Client: What surface of the target does the binder cover?

Consultant: An isoleucine-rich patch of helix and strand, edged by polar and charged residues, on a DUF370 domain-containing protein from a Syntrophomonadaceae bacterium. The structures and binding outcomes we discuss are all computer predictions, not measurements.

Client: The binder is a nanobody, numbered sequentially along its chain, and these are the sequences.

Target: MFLHLGSDNMITTDQIIAIINIDEIVNKSIQDIIDIGIVEKKVNQIVPKDKAKSLIITTDRIFLSPISSATLLKRAKQSHEGGNYDTSGKWI

Starting binder: EVQLVESGGGLVQAGGSLRLSCVASGIIFGGNGMAWYRQPPGNERDWVATIALDLIAYADSVKGRFTVSRDNAKNTLYLQMNSLEPEDTATYYCWDIVNQIWGQGTLVTVSS

Folding the sequences together gives this model.
């Protein structure tokens, strides 16, 4: 099952380790990891940091996505439950 | 519940070495972002090193002297500290990005 993170970036839902909200108050340690990861070119910036709403850690890569953590979680549940958004029940 | 417990701190002479461990009581593994921070007495907590997937980075003040690593089978994060200086005296904390939690800290004292 696939989850779209923005632009041409897709992952499988079984790769997901964490989806972290960064649209609000961001812990300094999370800011440090993002900033360090950008400098080291180890973060896939789908959008610039200032436009990112979520930080996604997978088994392979780290992403900054313009899509909120709540939306990504909702979509991941929908994909897990059979892929279509009409019968999953949880996404209305 | 995930908990982090640091160990390996102690008193060491300048130029000496210590290896710190951070053991997790839960699932923490190679995809997680983990970091070491240190808090010198009476000062704020400073970043030391980060490991997350293939991201490995160090603060300039420790680069070349400290090495972060992990053993996922043991749920353990390590910090190898070589060529210790009195300025490295601090309480060292590990931090986990997934659970956004800190360990209790382990004190390192470097005497001149």
């Amino acid at each position: 099952m696939f989850l779209h993170l923005g632009s041409d970036n897709m992952i499988t839902t079984d790769q997901i380790i964490a989806i972290i909200n960064i649209d609000e108050i961001v812990n300094k340690s999370i800011q440090d990891i993002i900033d360090i990861g950008i400098v080291e070119k180890k973060v896939n910036q789908i959008v610039p940091k200032d436009k990112a709403k979520s930080l996604i850690i997978t088994t392979d890569r780290i992403f900054l996505s313009p899509i909120s953590s709540a939306t990504l979680l909702k979509r991941a549940k929908q994909s897990h439950e059979g892929g279509n958004y009409d019968t999953s029940g949880k996404w209305i | 519940e995930v908990q982090l417990v640091e160990s390996g701190g102690g008193l060491v002479q300048a130029g000496g070495s210590l290896r710190l461990s951070c053991v997790a009581s839960g699932i923490i593994f190679g995809g997680n972002g983990m970091a070491w921070y240190r808090q010198p007495p009476g000062n704020e907590r400073d970043w030391v090193a980060t490991i997350a997937l293939d991201l490995i980075a160090y603060a300039d003040s420790v680069k070349g002297r400290f090495t972060v690593s992990r053993d996922n089978a043991k749920n353990t994060l390590y910090l190898q500290m070589n060529s210790l200086e009195p300025e490295d005296t601090a309480t060292y904390y590990c931090w986990d990005i997934v659970n956004q939690i800190w360990g209790q800290g382990t004190l390192v004292t470097v005497s001149s």

With that binder as the template, what does L55I/V98T do?

Consultant: The binder's Leu55, in CDR2, rests against target Ile36, Gly37, Glu40 and Lys42, while its Val98, in CDR3, grazes target Ile17 and Ala18. Computed binding goes down, and the mutant has no reliable placement. A polar threonine may suit that greasy spot poorly, but the two changes cannot be separated here.

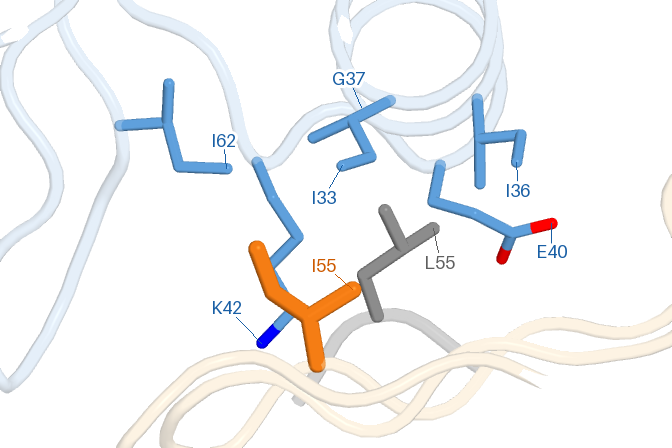
L55I near target Ile36, Gly37 and Lys42, with the old side chain gray, the new one orange and target residues blue. Only one of the repeated predictions is pictured each time, with dashes for its possible hydrogen bonds; the description keeps to bonds found in a majority of the models.

Client: And F29S/G31D, in CDR1?

Consultant: Both original residues brush target Ile17, and Gly31 also skims target Ile57. The pair is predicted to be damaging, with no dependable binding arrangement. Putting a hydroxyl and a charge beside isoleucines is a plausible cause.

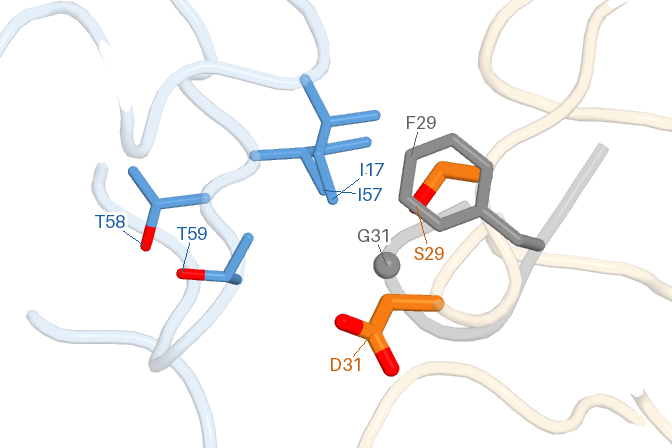
F29S/G31D with target Ile17, Ile57 and Thr59.

Client: What about A52I/L55V?

Consultant: Ala52, in CDR2, only just reaches target Ile62, and Leu55 sits as before. This mutant is predicted to be tolerated, and the template stays. The binder shifts: Ile52 meets target Ile33, Ile57 and Ile62, and Val55 trades target Glu40 for Ile33. Framework Tyr37 loses its hydrogen bond to target Asp32, so gains and losses may cancel.

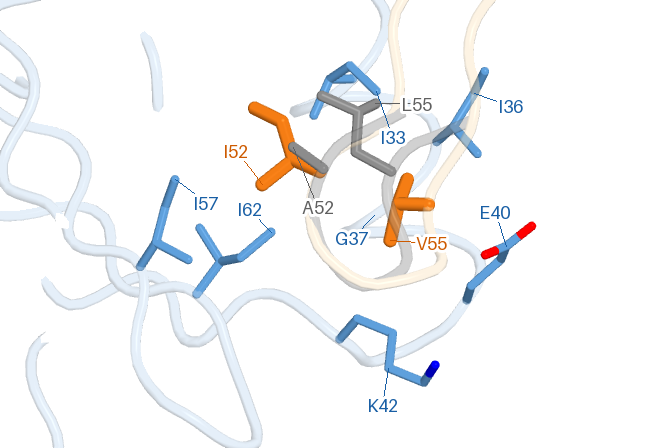
A52I/L55V with target Ile33, Ile57 and Ile62, the old binder laid onto the new pose.

Client: How does T50R/L55K fare?

Consultant: Thr50, in CDR2, lightly touches target Ile33 and Ile36, the latter shared with Leu55. Computed binding falls, and no convincing pose emerges. Long cationic side chains probably fit badly against a hydrophobic helix face, especially near target Lys42.

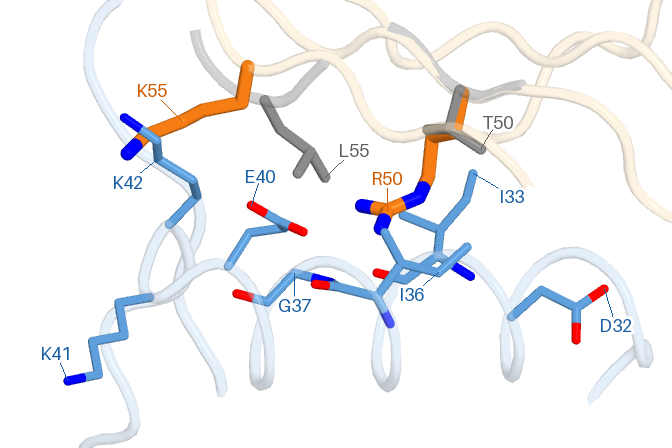
T50R/L55K laid onto the template's pose, with target Ile33, Ile36 and Lys42.

Client: What happens with N32Y/N99R?

Consultant: Asn32, in CDR1, grazes target Ile17, and Asn99, in CDR3, has no lasting partner. Computed binding goes up, so this becomes the template. Tyr32 now lies against Ile17, Arg99 brushes target Lys90, and the binder's Gln100 gains a hydrogen bond to target Asn27. An aromatic ring covering an isoleucine is an appealing explanation, though either change could contribute.

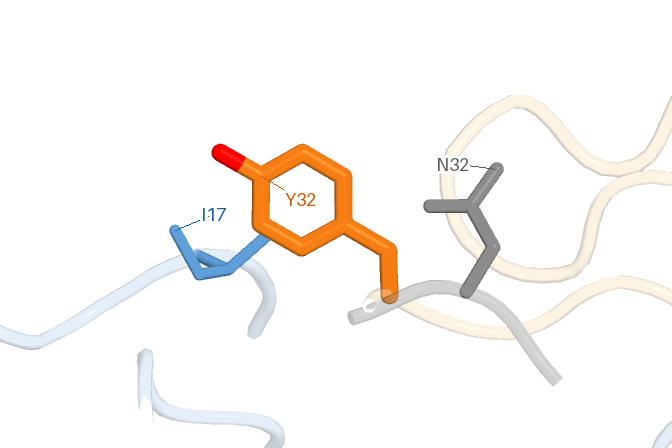
N32Y beside target Ile17.

Client: Then Y32K/V98I?

Consultant: Tyr32 covers target Ile17, while Val98 skims that residue and target Gly89. The combination is predicted to be severely damaging, leaving no trustworthy pose. Swapping the ring for a charge looks suspect, but this mutant alone cannot settle that.

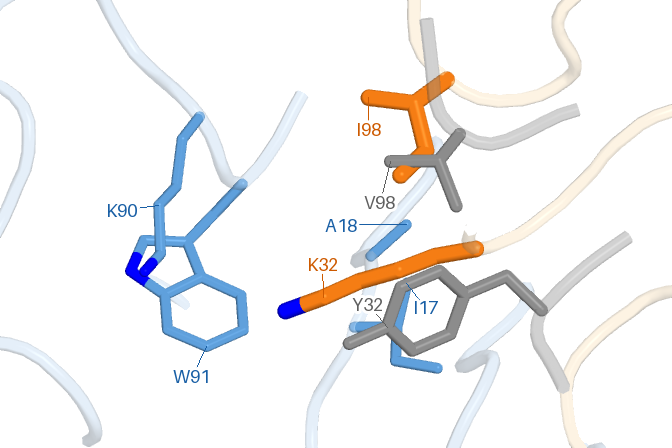
Y32K/V98I with target Ile17, Ala18 and Trp91.

Client: What does Q100K do?

Consultant: Gln100, in CDR3, hydrogen-bonds to target Asn27 and leans on target Ile30. Computed binding drops sharply, and the binder's placement becomes uncertain. Lysine cannot accept a hydrogen bond as an amide can, and it brings charge near Ile30; either could explain the loss.

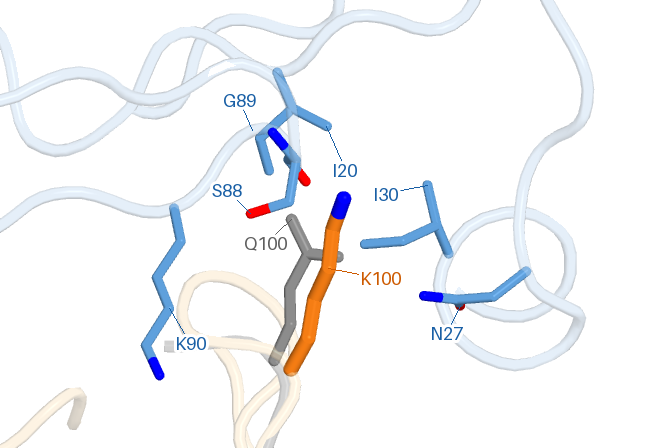
Q100K laid onto the template's pose, with target Asn27, Ile30 and Lys90.

Client: And D54E/W95Y?

Consultant: Asp54, in CDR2, forms a salt bridge with target Lys42, and Trp95, in CDR3, sits against target Ser29 and Ile30. Together the changes are predicted to be very damaging, with no credible pose. Both keep their chemical class, so exact reach or ring size may matter at one position or both.

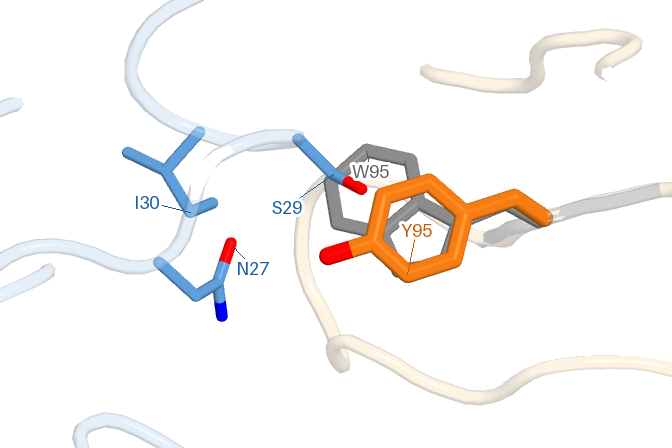
W95Y laid onto the template's pose, with target Asn27, Ser29 and Ile30.

Client: What about Y32K by itself?

Consultant: It removes the ring lying on target Ile17. Computed binding goes down steeply, again without a settled pose. This change is therefore enough to account for the earlier result with V98I, probably because lysine is a poor cover for that hydrophobic residue.

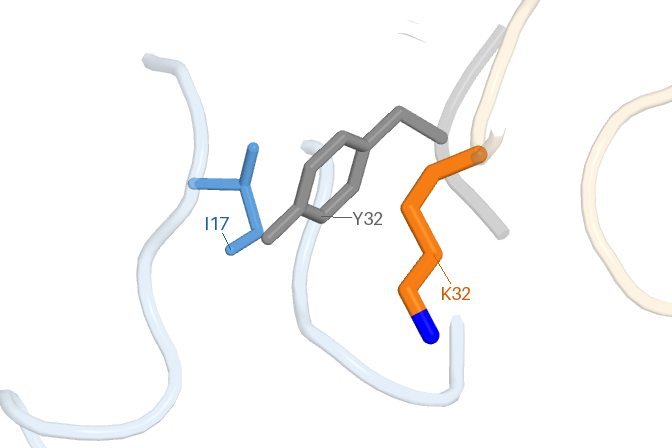
Y32K laid onto the template's pose, beside target Ile17.

Client: How does G33L turn out?

Consultant: The binder's Gly33, in CDR1, makes no consistent contact. Leucine there is predicted to be advantageous and joins the template. It reaches target Ile57, and the binder adopts a different pose, so earlier contacts need not persist. The added side chain plausibly fills space over the hydrophobic strand.

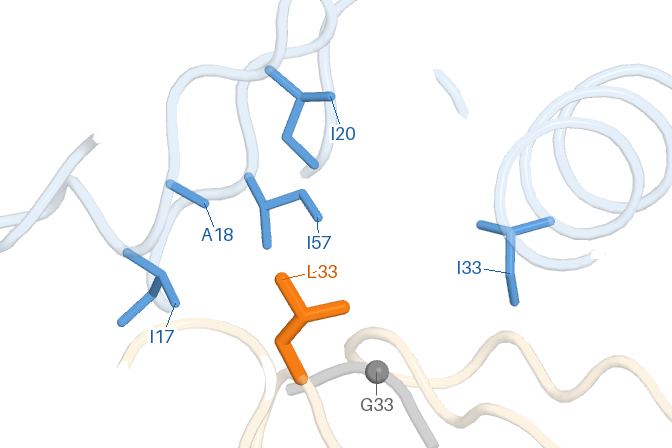
G33L with target Ile17, Ile33 and Ile57.

Client: And A52I on this template?

Consultant: Ala52 now nestles against target Ile33. The change is predicted to be strongly damaging. Ile52 keeps that contact, but the binder moves, parting its Leu55 from target Ile62 and its Ala57 from target Asp32. This pose seems to lack room for a side chain that was tolerated alongside L55V in the earlier arrangement.

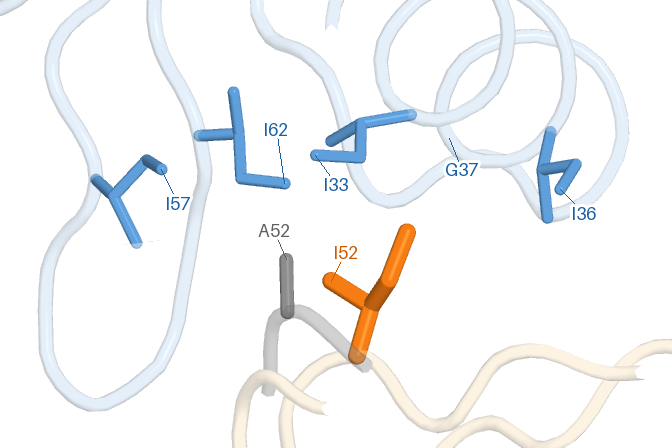
A52I with target Ile33, Ile57 and Ile62.

Client: What of I97V?

Consultant: Ile97, in CDR3, began among the target's isoleucines but has no stable contact in this template. Computed binding is essentially unchanged, and we keep Ile97. Valine finds no steady partner either, which may be why losing a methyl group matters little.

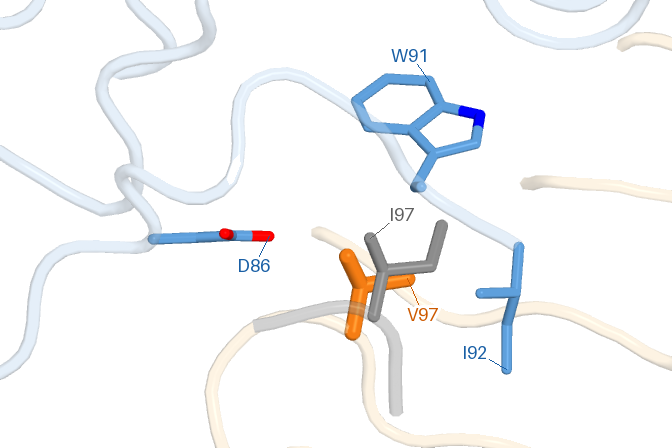
I97V with target Asp86, Trp91 and Ile92.

Client: And Y32I/A57S?

Consultant: Tyr32 still covers target Ile17, and the binder's Ala57, in CDR2, lies against target Asp32 and Ile33. Computed binding goes far down, and no pose is well supported. Isoleucine may not replace a broad ring, or serine may be too polar for its site; we cannot tell which.

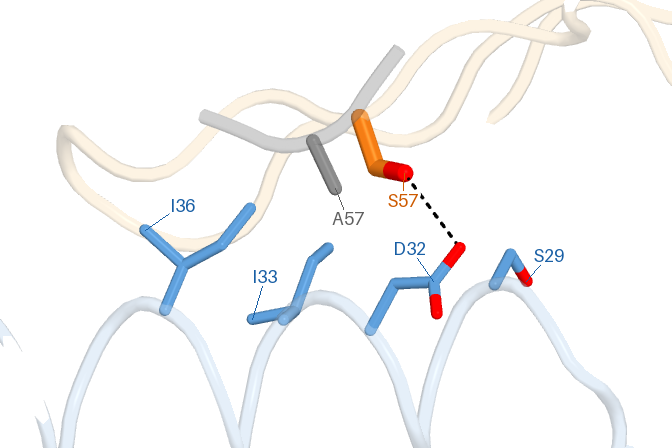
A57S with target Asp32, Ile33 and Ile36.

Client: What does G31L/L55I do?

Consultant: Gly31 has no regular partner here, while Leu55 touches target Ile33, Gly37, Lys42 and Ile62. The pair is predicted to be advantageous and is carried forward. Ile55 keeps those contacts and adds target Ile36, and the binder's Asp54 gains a backbone hydrogen bond to Lys42. Leu31 stays without steady contact, which points tentatively to position 55.

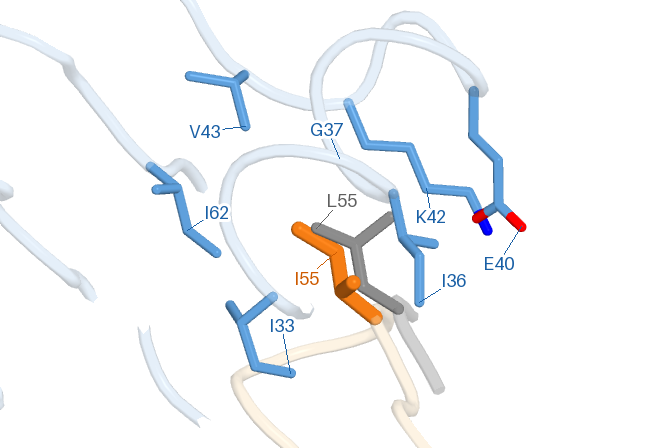
L55I with target Ile33, Ile36, Lys42 and Ile62.

Client: What if we reverse one, with I55L?

Consultant: Ile55 sits among target Ile33, Ile36, Gly37, Lys42 and Ile62. Computed binding goes down. Leucine misses Ile36, the binder's Asp54 lets go of Lys42, and its Val98 leaves target Ile17. This isolates a benefit from Ile55, whose branching near the backbone probably fits better. L55I fared poorly with V98T, but that involved a different companion change and template pose.

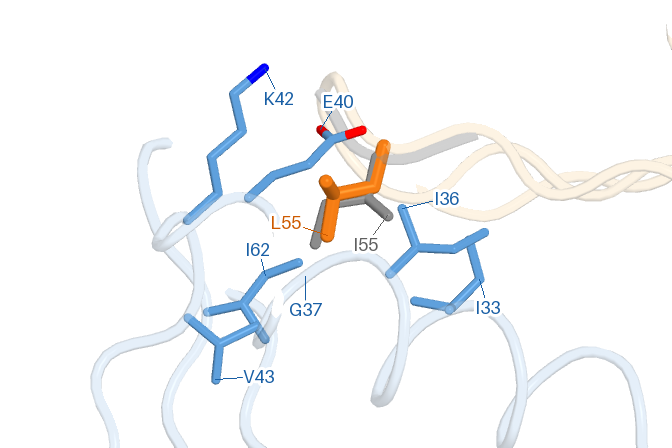
I55L with target Ile33, Ile36, Lys42 and Ile62.

Client: And I56T/V98I?

Consultant: Ile56, in CDR2, grazes target Ile33 and Ile36, and Val98 rests on target Ile17. This mutant is predicted to be highly damaging. Both new residues keep the same partners, so the contacts do not explain the drop.

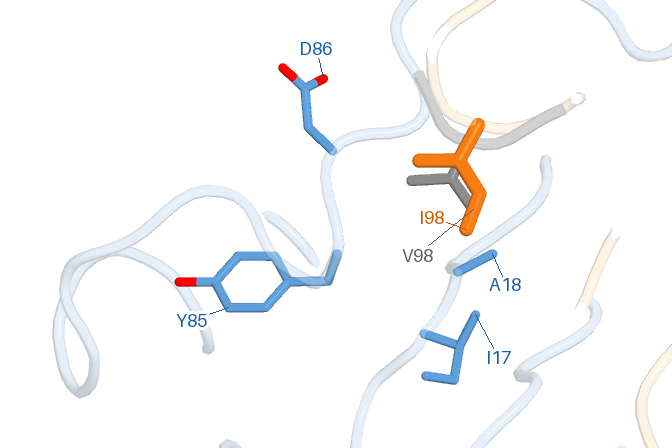
V98I with target Ile17, Ala18 and Tyr85.

Client: Which design comes out best overall?

Consultant: The template carrying G31L/N32Y/G33L/L55I/N99R. Its predicted binding is far better than the starting binder's, and its interface is modelled with confidence.

Final binder: EVQLVESGGGLVQAGGSLRLSCVASGIIFGLYLMAWYRQPPGNERDWVATIALDIIAYADSVKGRFTVSRDNAKNTLYLQMNSLEPEDTATYYCWDIVRQIWGQGTLVTVSS

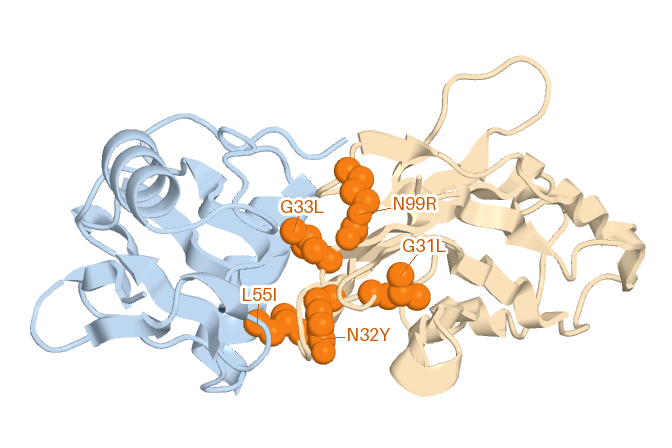
The whole final complex, with the target pale blue, the binder pale orange and side chains that differ from the start as orange spheres.

Client: So what does this target want from a binder?

Consultant: The predictions favor closely fitted hydrophobic side chains. In CDR1, that means aromatic Phe29 and Tyr32 over target Ile17 and Thr59, and Leu33 against target Ile57 and Trp91. From CDR3, Val98 helps cover Ile17, and Ile97 reaches Trp91 in the final model.

In CDR2, they favor branched Ile55 between the target's helix and its Ile62, small Ala52 and Ala57 against target Ile33, Leu53 along target Thr59 to Ile62, and Asp54 making a backbone hydrogen bond to target Lys42.

They disfavor lysine at binder position 32, or at 100 in the earlier pose, and extra bulk at 52 once Leu33 is present. Polar or charged replacements facing the isoleucines also look unfavorable, though most came in pairs. Even conservative swaps deserve caution, since their computed effect can depend on the pose and on accompanying changes.